# Mutating an antibody against Immunity protein 53

Target, Immunity protein 53 from Bacteroidota (possibly one domain): METAIYIKTELWNQLIQYHIKEGWKVTYRYDNFDVGIDFDLVILEKNGEEILFGWDNWVEGELQCATHRMTEIEKQFDQKFNKGTPENLKPEIIAQNRKWQLERKLNSKNILHRVKMFFGLGN

Starting antibody Fv: VH: QVQLQESGAEVMKPGASVKISCKATGYTPTYRSIEWMKQRPGGGLEYIGEIRILFGTTYYNEKFKGKATFTADTSSNTAYMQLSSLTSEDSAVYYCARLNRYDGYWGQGTTLTVSS VL: DIELTQSPATLSVTPGDSVSLSCRASQSIDKYLHWYQQKSHEPPRLLIKYASTLESGIPSRFSGSGSGTDFTLSINSVETEDFGMYFCGQMDTRPVTFGGGTKLEIK

Folding the sequences together gives this model.
Amino acid sequence: METAIYIKTELWNQLIQYHIKEGWKVTYRYDNFDVGIDFDLVILEKNGEEILFGWDNWVEGELQCATHRMTEIEKQFDQKFNKGTPENLKPEIIAQNRKWQLERKLNSKNILHRVKMFFGLGN
Amino acid sequence: QVQLQESGAEVMKPGASVKISCKATGYTPTYRSIEWMKQRPGGGLEYIGEIRILFGTTYYNEKFKGKATFTADTSSNTAYMQLSSLTSEDSAVYYCARLNRYDGYWGQGTTLTVSS
Amino acid sequence: DIELTQSPATLSVTPGDSVSLSCRASQSIDKYLHWYQQKSHEPPRLLIKYASTLESGIPSRFSGSGSGTDFTLSINSVETEDFGMYFCGQMDTRPVTFGGGTKLEIK
Repeated sequence: METAIYIKTELWNQLIQYHIKEGWKVTYRYDNFDVGIDFDLVILEKNGEEILFGWDNWVEGELQCATHRMTEIEKQFDQKFNKGTPENLKPEIIAQNRKWQLERKLNSKNILHRVKMFFGLGN
Repeated sequence: QVQLQESGAEVMKPGASVKISCKATGYTPTYRSIEWMKQRPGGGLEYIGEIRILFGTTYYNEKFKGKATFTADTSSNTAYMQLSSLTSEDSAVYYCARLNRYDGYWGQGTTLTVSS
Repeated sequence: DIELTQSPATLSVTPGDSVSLSCRASQSIDKYLHWYQQKSHEPPRLLIKYASTLESGIPSRFSGSGSGTDFTLSINSVETEDFGMYFCGQMDTRPVTFGGGTKLEIK
């Protein structure tokens, strides 16, 4: 796994949209009210392979994937990314987001079971 | 809307440590970063750094490394700043805030007076 | 660190006057500049975000313009409540930095 750092926000968004268009599925999206303001995290998956996209307002975009995937992306976009230590794609940050994802799944099942005003309570 | 509530004024002796709190409340629970600023009488604003409450990750202005330490309590949505080895140069109003490229909310300020 | 230079240091005006305050950055900060008002013994109050976006609840007599290195806060028809300190702050690069301020005072 390699991490590209300091990706400009416009390119970071373009990289995400490109992979979705190429058949990668969104398996996680950061879903708090401050998304795109303070922090963002997108995880894409295709055939068991993951690409992680991290972002904050200070360092902007980060991209984490296997080395061969990084090479393919650099070639496709004619870009040479800076590589380094992630700020937003650290293991503890990713783990916390996956924990929230699981909690949301459990809460969604509980809401459906309890017959609440689903459409008025949001996601 | 988000509101930031700081702990009350402090009077401390040189060499002591103090811990200032900043509780975030509002319409929706916040998972935001909290930024800290220092303002001496008649002086400008100085950015100390930030903590992301949910992740516990921190950034420190180099000027304040070793002086300030940030912690957080996620369950109470409260950020803390500890100032160590206090001197008269630490006498100031300390603000917590929510600062980024798109937003800006400030706490009411905590006055710290360091005197013998 | 990015230096912000505000001018003038002081503006003495009569209520009803229109004024402009300048903030210059030592390097491009795109539009990542906020304008704040601060009255004595109060925290800063956000007026303008992202160089030109008026914060909710701020009177429309306040406006902001500029990008890159040169920014302006304008107040049309100053009211008595507008007197105080005005700071610019840049949010492009950590550490966050602020200008030295412009004092708006009654003549």

The target site combines an acidic, aromatic stretch from Tyr30 to Phe39, a strand and loop around Trp58, a loop bearing Glu87, and a helical face carrying Ile93 and Trp100. Numbering is sequential along each chain, without an antibody scheme. Residues labelled heavy or light are the antibody's.

All structures and effects on binding here are computed, not measured. Each trial is compared with the reference, the best design so far, initially the starting antibody.

## Trial 1: heavy T28V / light R94G

Problem: What follows from a nonpolar residue in CDR-H1 and glycine in CDR-L3?

Solution: The pair is expected to hurt, and no reliable pose emerges. Heavy Thr28 only grazes target Phe33, whereas light Arg94 lies against target Trp58 and salt-bridges Glu87. Glycine can do neither, making it the likelier cause.

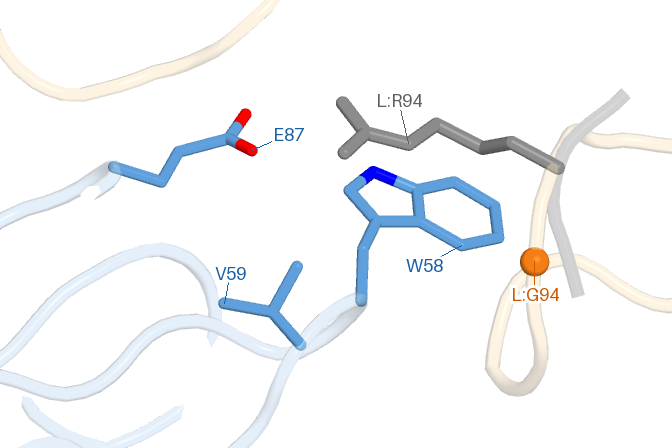
Light R94G near target Trp58, Val59 and Glu87, with the old side chain gray, the new orange and the target blue. In every panel, a dashed line is a polar contact in that particular model; the text follows the consensus of the predictions, so the two can differ.

## Trial 2: heavy L54I / heavy L99Y

Problem: How do these replacements for two leucines fare?

Solution: They are expected to hurt, leaving placement uncertain. Heavy Leu54 rests on target Trp100, and heavy Leu99 brushes target Trp58. Isoleucine's earlier branch or tyrosine's bulk may fit poorly.

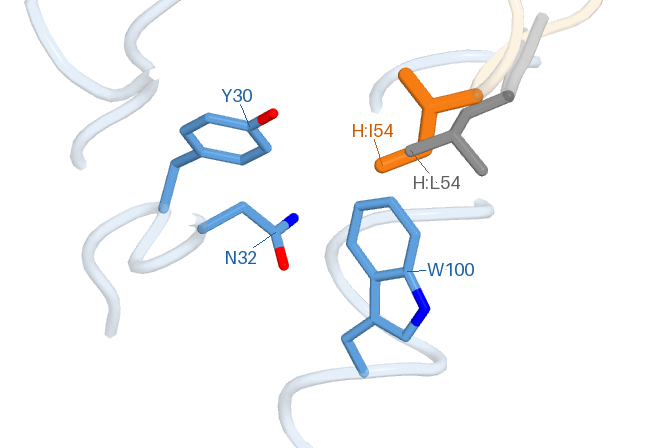
Heavy L54I near target Tyr30, Asn32 and Trp100.

## Trial 3: heavy R52K / light D92E

Problem: What happens when both mutations conserve charge?

Solution: Little change is expected, so the reference stays. Heavy Lys52 keeps arginine's salt bridge to target Asp56 but loses its packing there and the hydrogen bond to Asn88. Light 92 skims target Trp58 either way. Positive charge may be what matters most at heavy 52.

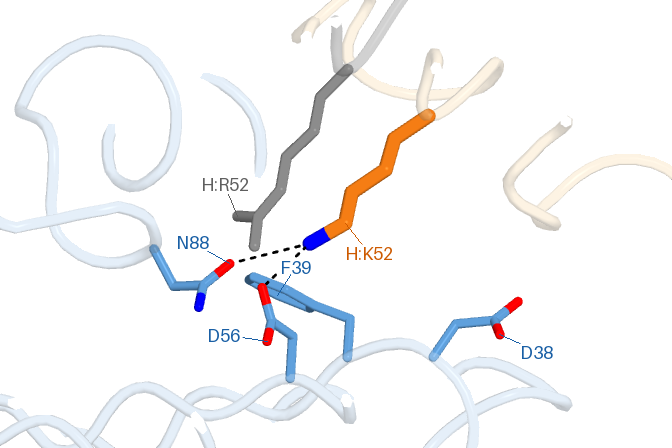
Heavy R52K near target Asp38, Phe39, Asp56 and Asn88.

## Trial 4: heavy N100D / heavy R101G

Problem: What does a more negative CDR-H3 do?

Solution: This is expected to hurt, with no dependable pose. In the reference, heavy Asn100 hydrogen-bonds to target Asp38, while heavy Arg101 engages target Asn57 and salt-bridges Glu60. Adding an acid and removing a base plausibly both disagree with this acidic surface.

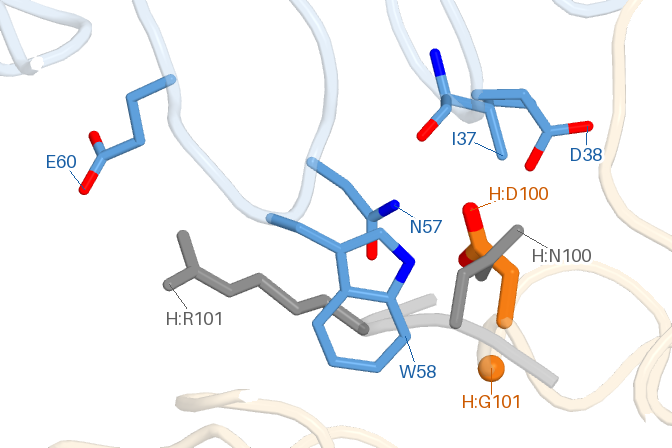
Heavy N100D/R101G near target Asp38, Asn57 and Glu60.

## Trial 5: heavy Y102L / light D92N

Problem: What comes of removing a ring from CDR-H3 and a charge from CDR-L3?

Solution: The expected effect is neutral, and neither mutation is kept. Heavy Leu102 covers target Ile37 as tyrosine does, suggesting that this contact needs no ring. Light 92 remains at the margin of target Trp58.

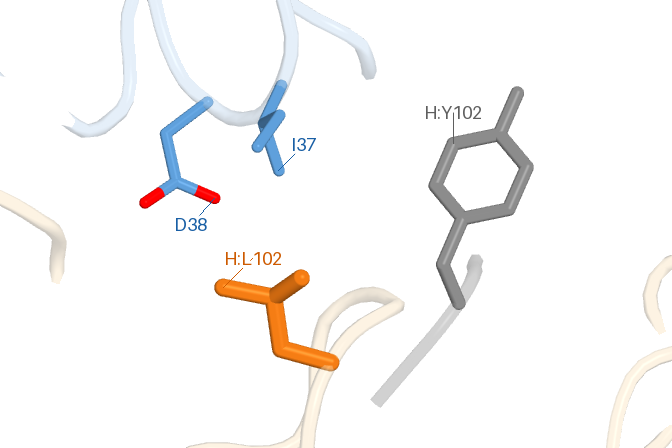
Heavy Y102L near target Ile37 and Asp38.

## Trial 6: heavy T28M / heavy P29W

Problem: How does CDR-H1 respond to larger hydrophobic residues?

Solution: Together they are expected to hurt, and the pose becomes uncertain. Both original residues only brush target Phe33, so lost contacts explain little. Added bulk or the loss of proline's rigidity may disturb the loop.

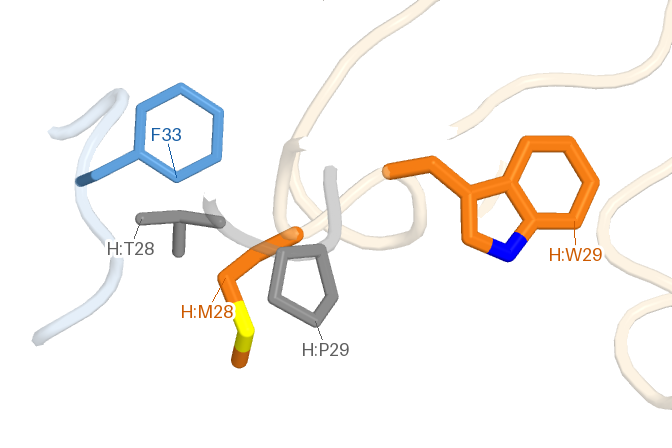
Heavy T28M/P29W near target Phe33.

## Trial 7: heavy T30Y / heavy N100D

Problem: What about tyrosine in CDR-H1 with aspartate in CDR-H3?

Solution: This combination is expected to hurt and yields no trustworthy pose. Heavy Thr30 has no stable contact to lose. Heavy Asp100 would replace a hydrogen-bond donor to target Asp38 with a like charge, a plausible problem that neither N100D trial isolates.

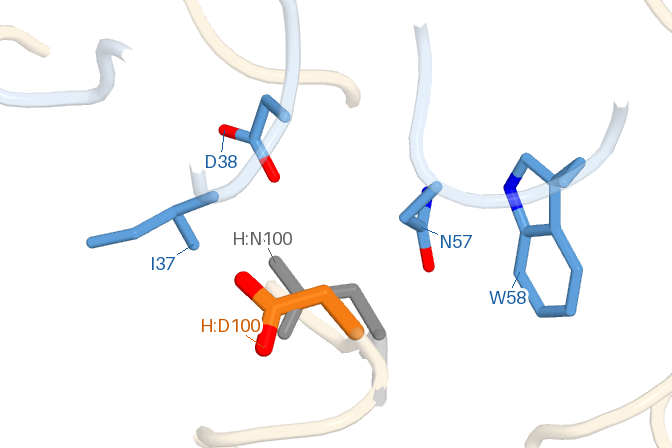
Heavy N100D near target Asp38, Asn57 and Trp58.

## Trial 8: heavy T30I / heavy Y102S

Problem: What if CDR-H1 gains hydrophobic surface while CDR-H3 loses some?

Solution: The exchange is expected to hurt, with the binding position unresolved. Serine is probably too small to cover target Ile37 as heavy Tyr102 does. Heavy Thr30 makes no lasting contact, but isoleucine there could also contribute.

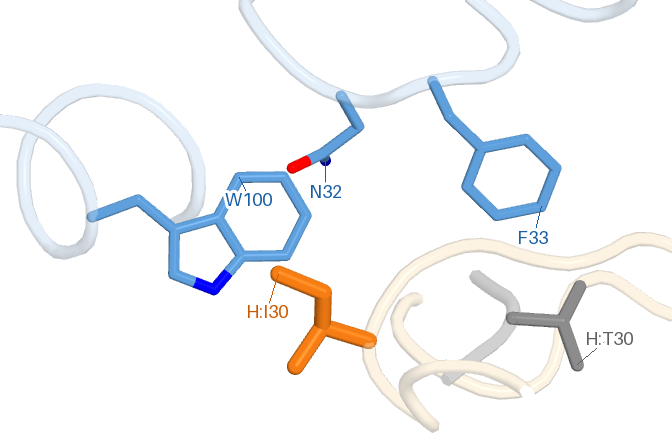
Heavy T30I near target Asn32, Phe33 and Trp100.

## Trial 9: heavy R52G / heavy F55W

Problem: How does CDR-H2 take one smaller residue and one larger?

Solution: These mutations are expected to hurt, and no convincing pose results. Glycine cannot reproduce heavy Arg52's bonds to target Asp56 and Asn88. Heavy Phe55 nestles among target Phe39, Ile93, Gln96 and Trp100, where tryptophan may fit less well.

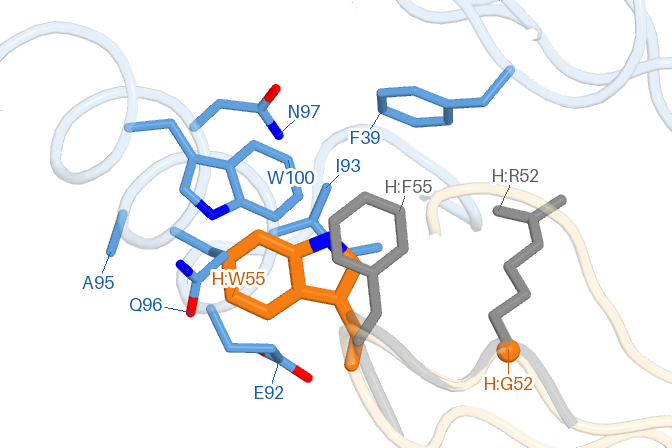
Heavy R52G/F55W near target Phe39, Ile93, Gln96 and Trp100.

## Trial 10: heavy T30N / light M91V

Problem: What do an amide in CDR-H1 and a shorter side chain in CDR-L3 bring?

Solution: The pair is expected to help and becomes the reference. The contacts do not explain why. Heavy Asn30, like threonine, finds no steady partner, light Val91 touches target Trp58 less than methionine does, and heavy Glu50 now lies near the like-charged target Glu87.

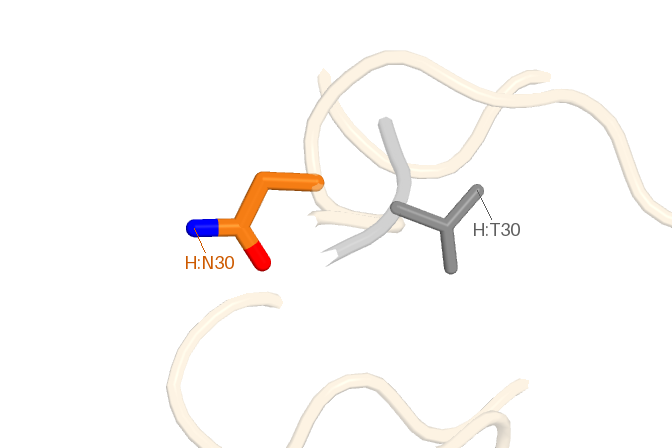
Heavy T30N, with no target residue close enough to draw.

## Trial 11: heavy R32N / heavy Y102H

Problem: What results from smaller polar residues in CDR-H1 and CDR-H3?

Solution: They are expected to help greatly, and both enter the reference. Heavy Arg32 leans on target Phe33, whereas asparagine fits against target Asp34 and Asp38, hydrogen-bonding to the former and making a backbone hydrogen bond with the latter. Heavy His102 retains tyrosine's packing against target Ile37 and Asn57 and adds a hydrogen bond to the Ile37 backbone.

Heavy Ser33 also gains a backbone hydrogen bond with target Asp38, and heavy Glu50's close approach to target Glu87 disappears. The richer polar network probably explains the gain, though neither mutation is tested alone.

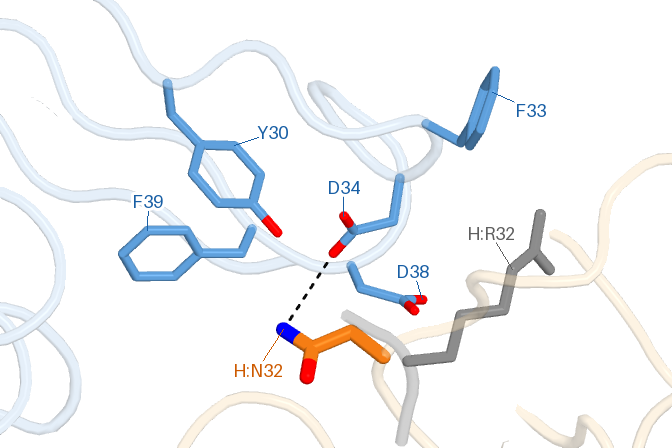
Heavy R32N near target Phe33, Asp34 and Asp38.

## Trial 12: heavy N32P / heavy F55L

Problem: What is the effect of proline in CDR-H1 and leucine in CDR-H2?

Solution: Expect them to hurt badly. Heavy Pro32, unable to donate hydrogen bonds, gives up target Asp34 and Asp38 for contact with Phe33. Heavy Leu55 still meets target Phe39 and Trp100 but misses Ile93 and Gln96. Elsewhere, heavy Glu50, Arg52 and Arg101 lose contacts, suggesting wider loosening.

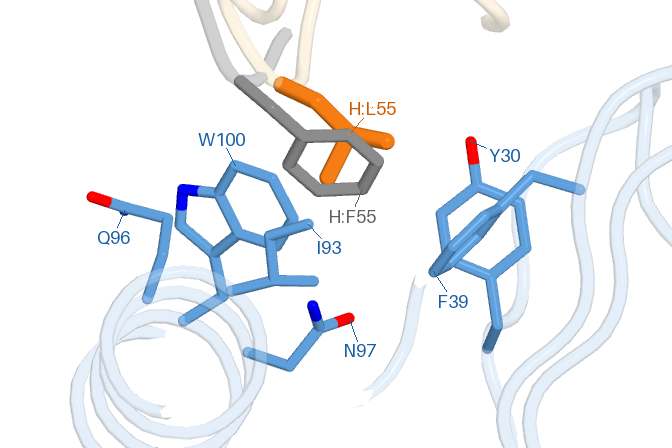
Heavy F55L near target Phe39, Ile93, Gln96 and Trp100.

## Trial 13: heavy N100I / light R94D

Problem: What if CDR-H3 gains an isoleucine and CDR-L3 reverses a charge?

Solution: The pair is expected to hurt severely, leaving no credible pose. Heavy Asn100 and light Arg94 both flank target Trp58 in the reference. Aspartate would turn the salt bridge with target Glu87 into repulsion, and branched isoleucine may crowd the tryptophan.

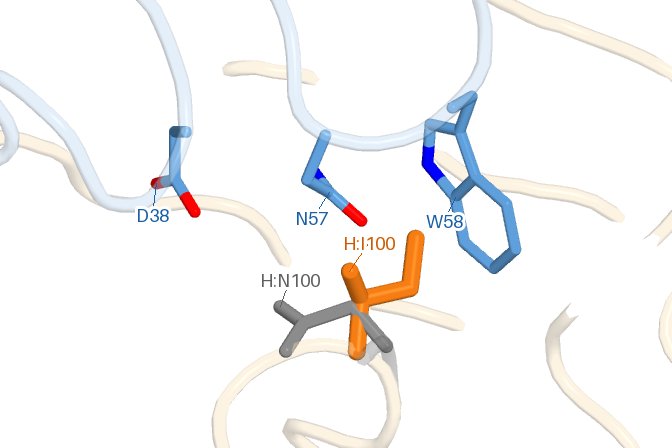
Heavy N100I near target Asp38, Asn57 and Trp58.

## Trial 14: heavy L99F / heavy R101Y

Problem: How does a more aromatic CDR-H3 perform?

Solution: It is expected to hurt considerably, and cannot be placed reliably. Heavy Arg101 hydrogen-bonds to the target Asn57 backbone and pairs with Glu60, a salt bridge tyrosine cannot form. Heavy Leu99 has only glancing contact with target Trp58, so phenylalanine's role is unclear.

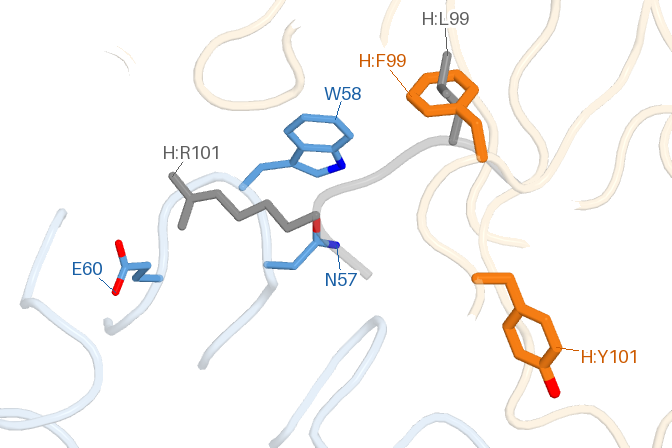
Heavy L99F/R101Y near target Asn57, Trp58 and Glu60.

## Trial 15: heavy N30D / light R94D

Problem: What does an aspartate in each chain do?

Solution: The two are expected to hurt sharply, with no settled pose. In the current reference, heavy Asn30 rests against target Phe33, which offers a charge little. Light Asp94 again forfeits the salt bridge to target Glu87. Both add negative charge facing an acidic site.

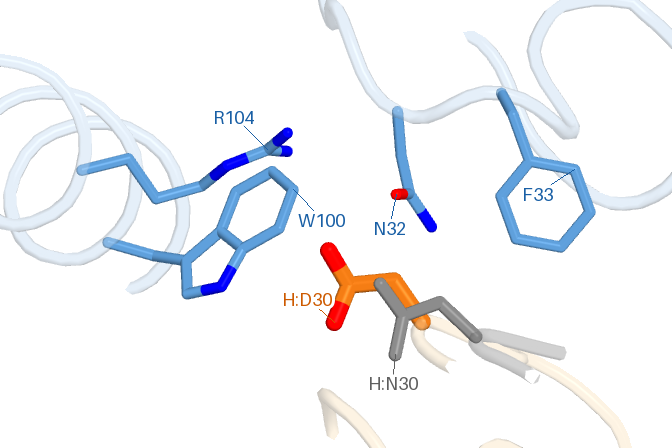
Heavy N30D near target Asn32, Phe33, Trp100 and Arg104.

## Trial 16: heavy F55W / heavy R98N

Problem: What comes of a larger ring in CDR-H2 and an amide in CDR-H3?

Solution: This variant is expected to hurt substantially. Heavy Trp55 keeps target Phe39, Ile93 and Gln96 but trades Trp100 for Asn97. Heavy Asn98 merely grazes target Asp38, losing arginine's salt bridge, and heavy Asn32 loses its hydrogen bonds to target Asp34 and Asp38. New contacts from heavy Arg52 and Asn100 apparently cannot compensate.

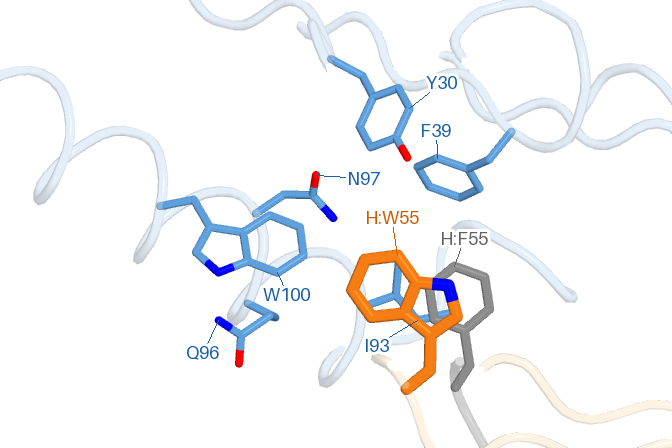
Heavy F55W near target Phe39, Ile93, Gln96, Asn97 and Trp100.

## Trial 17: heavy R101L / light V96S

Problem: How do leucine in CDR-H3 and serine in CDR-L3 fare?

Solution: They are expected to hurt a great deal. Heavy Leu101 meets target Ile37, abandoning arginine's partners Asn57 and Glu60. Light Ser96 only skims target Trp58, which valine packs against. Heavy Asn32 also loses contact with target Asp38, and heavy Glu50 its packing with target Trp58.

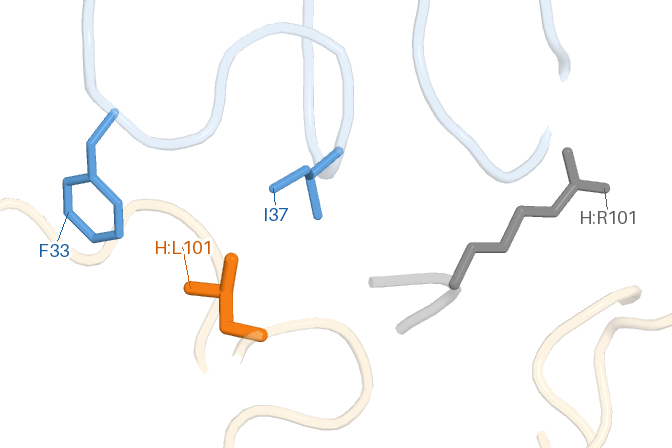
Heavy R101L near target Phe33 and Ile37.

## The resulting design

The best design comes from trial 11: VH: QVQLQESGAEVMKPGASVKISCKATGYTPNYNSIEWMKQRPGGGLEYIGEIRILFGTTYYNEKFKGKATFTADTSSNTAYMQLSSLTSEDSAVYYCARLNRHDGYWGQGTTLTVSS VL: DIELTQSPATLSVTPGDSVSLSCRASQSIDKYLHWYQQKSHEPPRLLIKYASTLESGIPSRFSGSGSGTDFTLSINSVETEDFGMYFCGQVDTRPVTFGGGTKLEIK

It carries heavy T30N/R32N/Y102H and light M91V. It is predicted to bind far better than the start, with moderate confidence in the modelled interface.

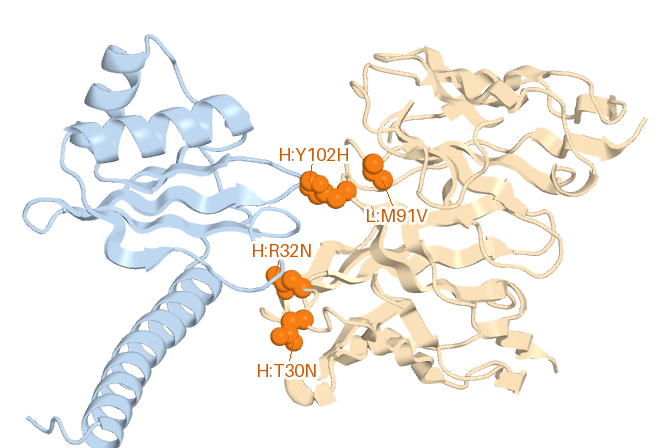
The final complex, with the target pale blue, the antibody pale orange and mutated side chains as orange spheres.

## What this target wants

The predictions favor positive side chains facing the target's acids: heavy Arg52 at Asp56, heavy Arg98 at Asp38, heavy Arg101 at Glu60 and light Arg94 at Glu87. Lysine appears tolerated at heavy 52. Along the target's Asp34 to Asp38 stretch, they favor compact hydrogen-bonding residues, namely heavy Asn32, Ser33 and His102, with enough bulk at heavy 102 to cover target Ile37.

The modelled hydrophobic contacts favor phenylalanine at heavy 55, between target Phe39 and the helix, with heavy Leu54 against target Trp100. Target Trp58 is enclosed by heavy Glu50 and Asn100 and light Val91, Arg94 and Val96.

The predictions argue against stripping those positive charges, adding acids at heavy 30, heavy 100 or light 94, resizing heavy Phe55, and putting bulky residues at heavy 28 to 30 or 99. Because mutations are always tested in pairs, each single-position preference remains an inference.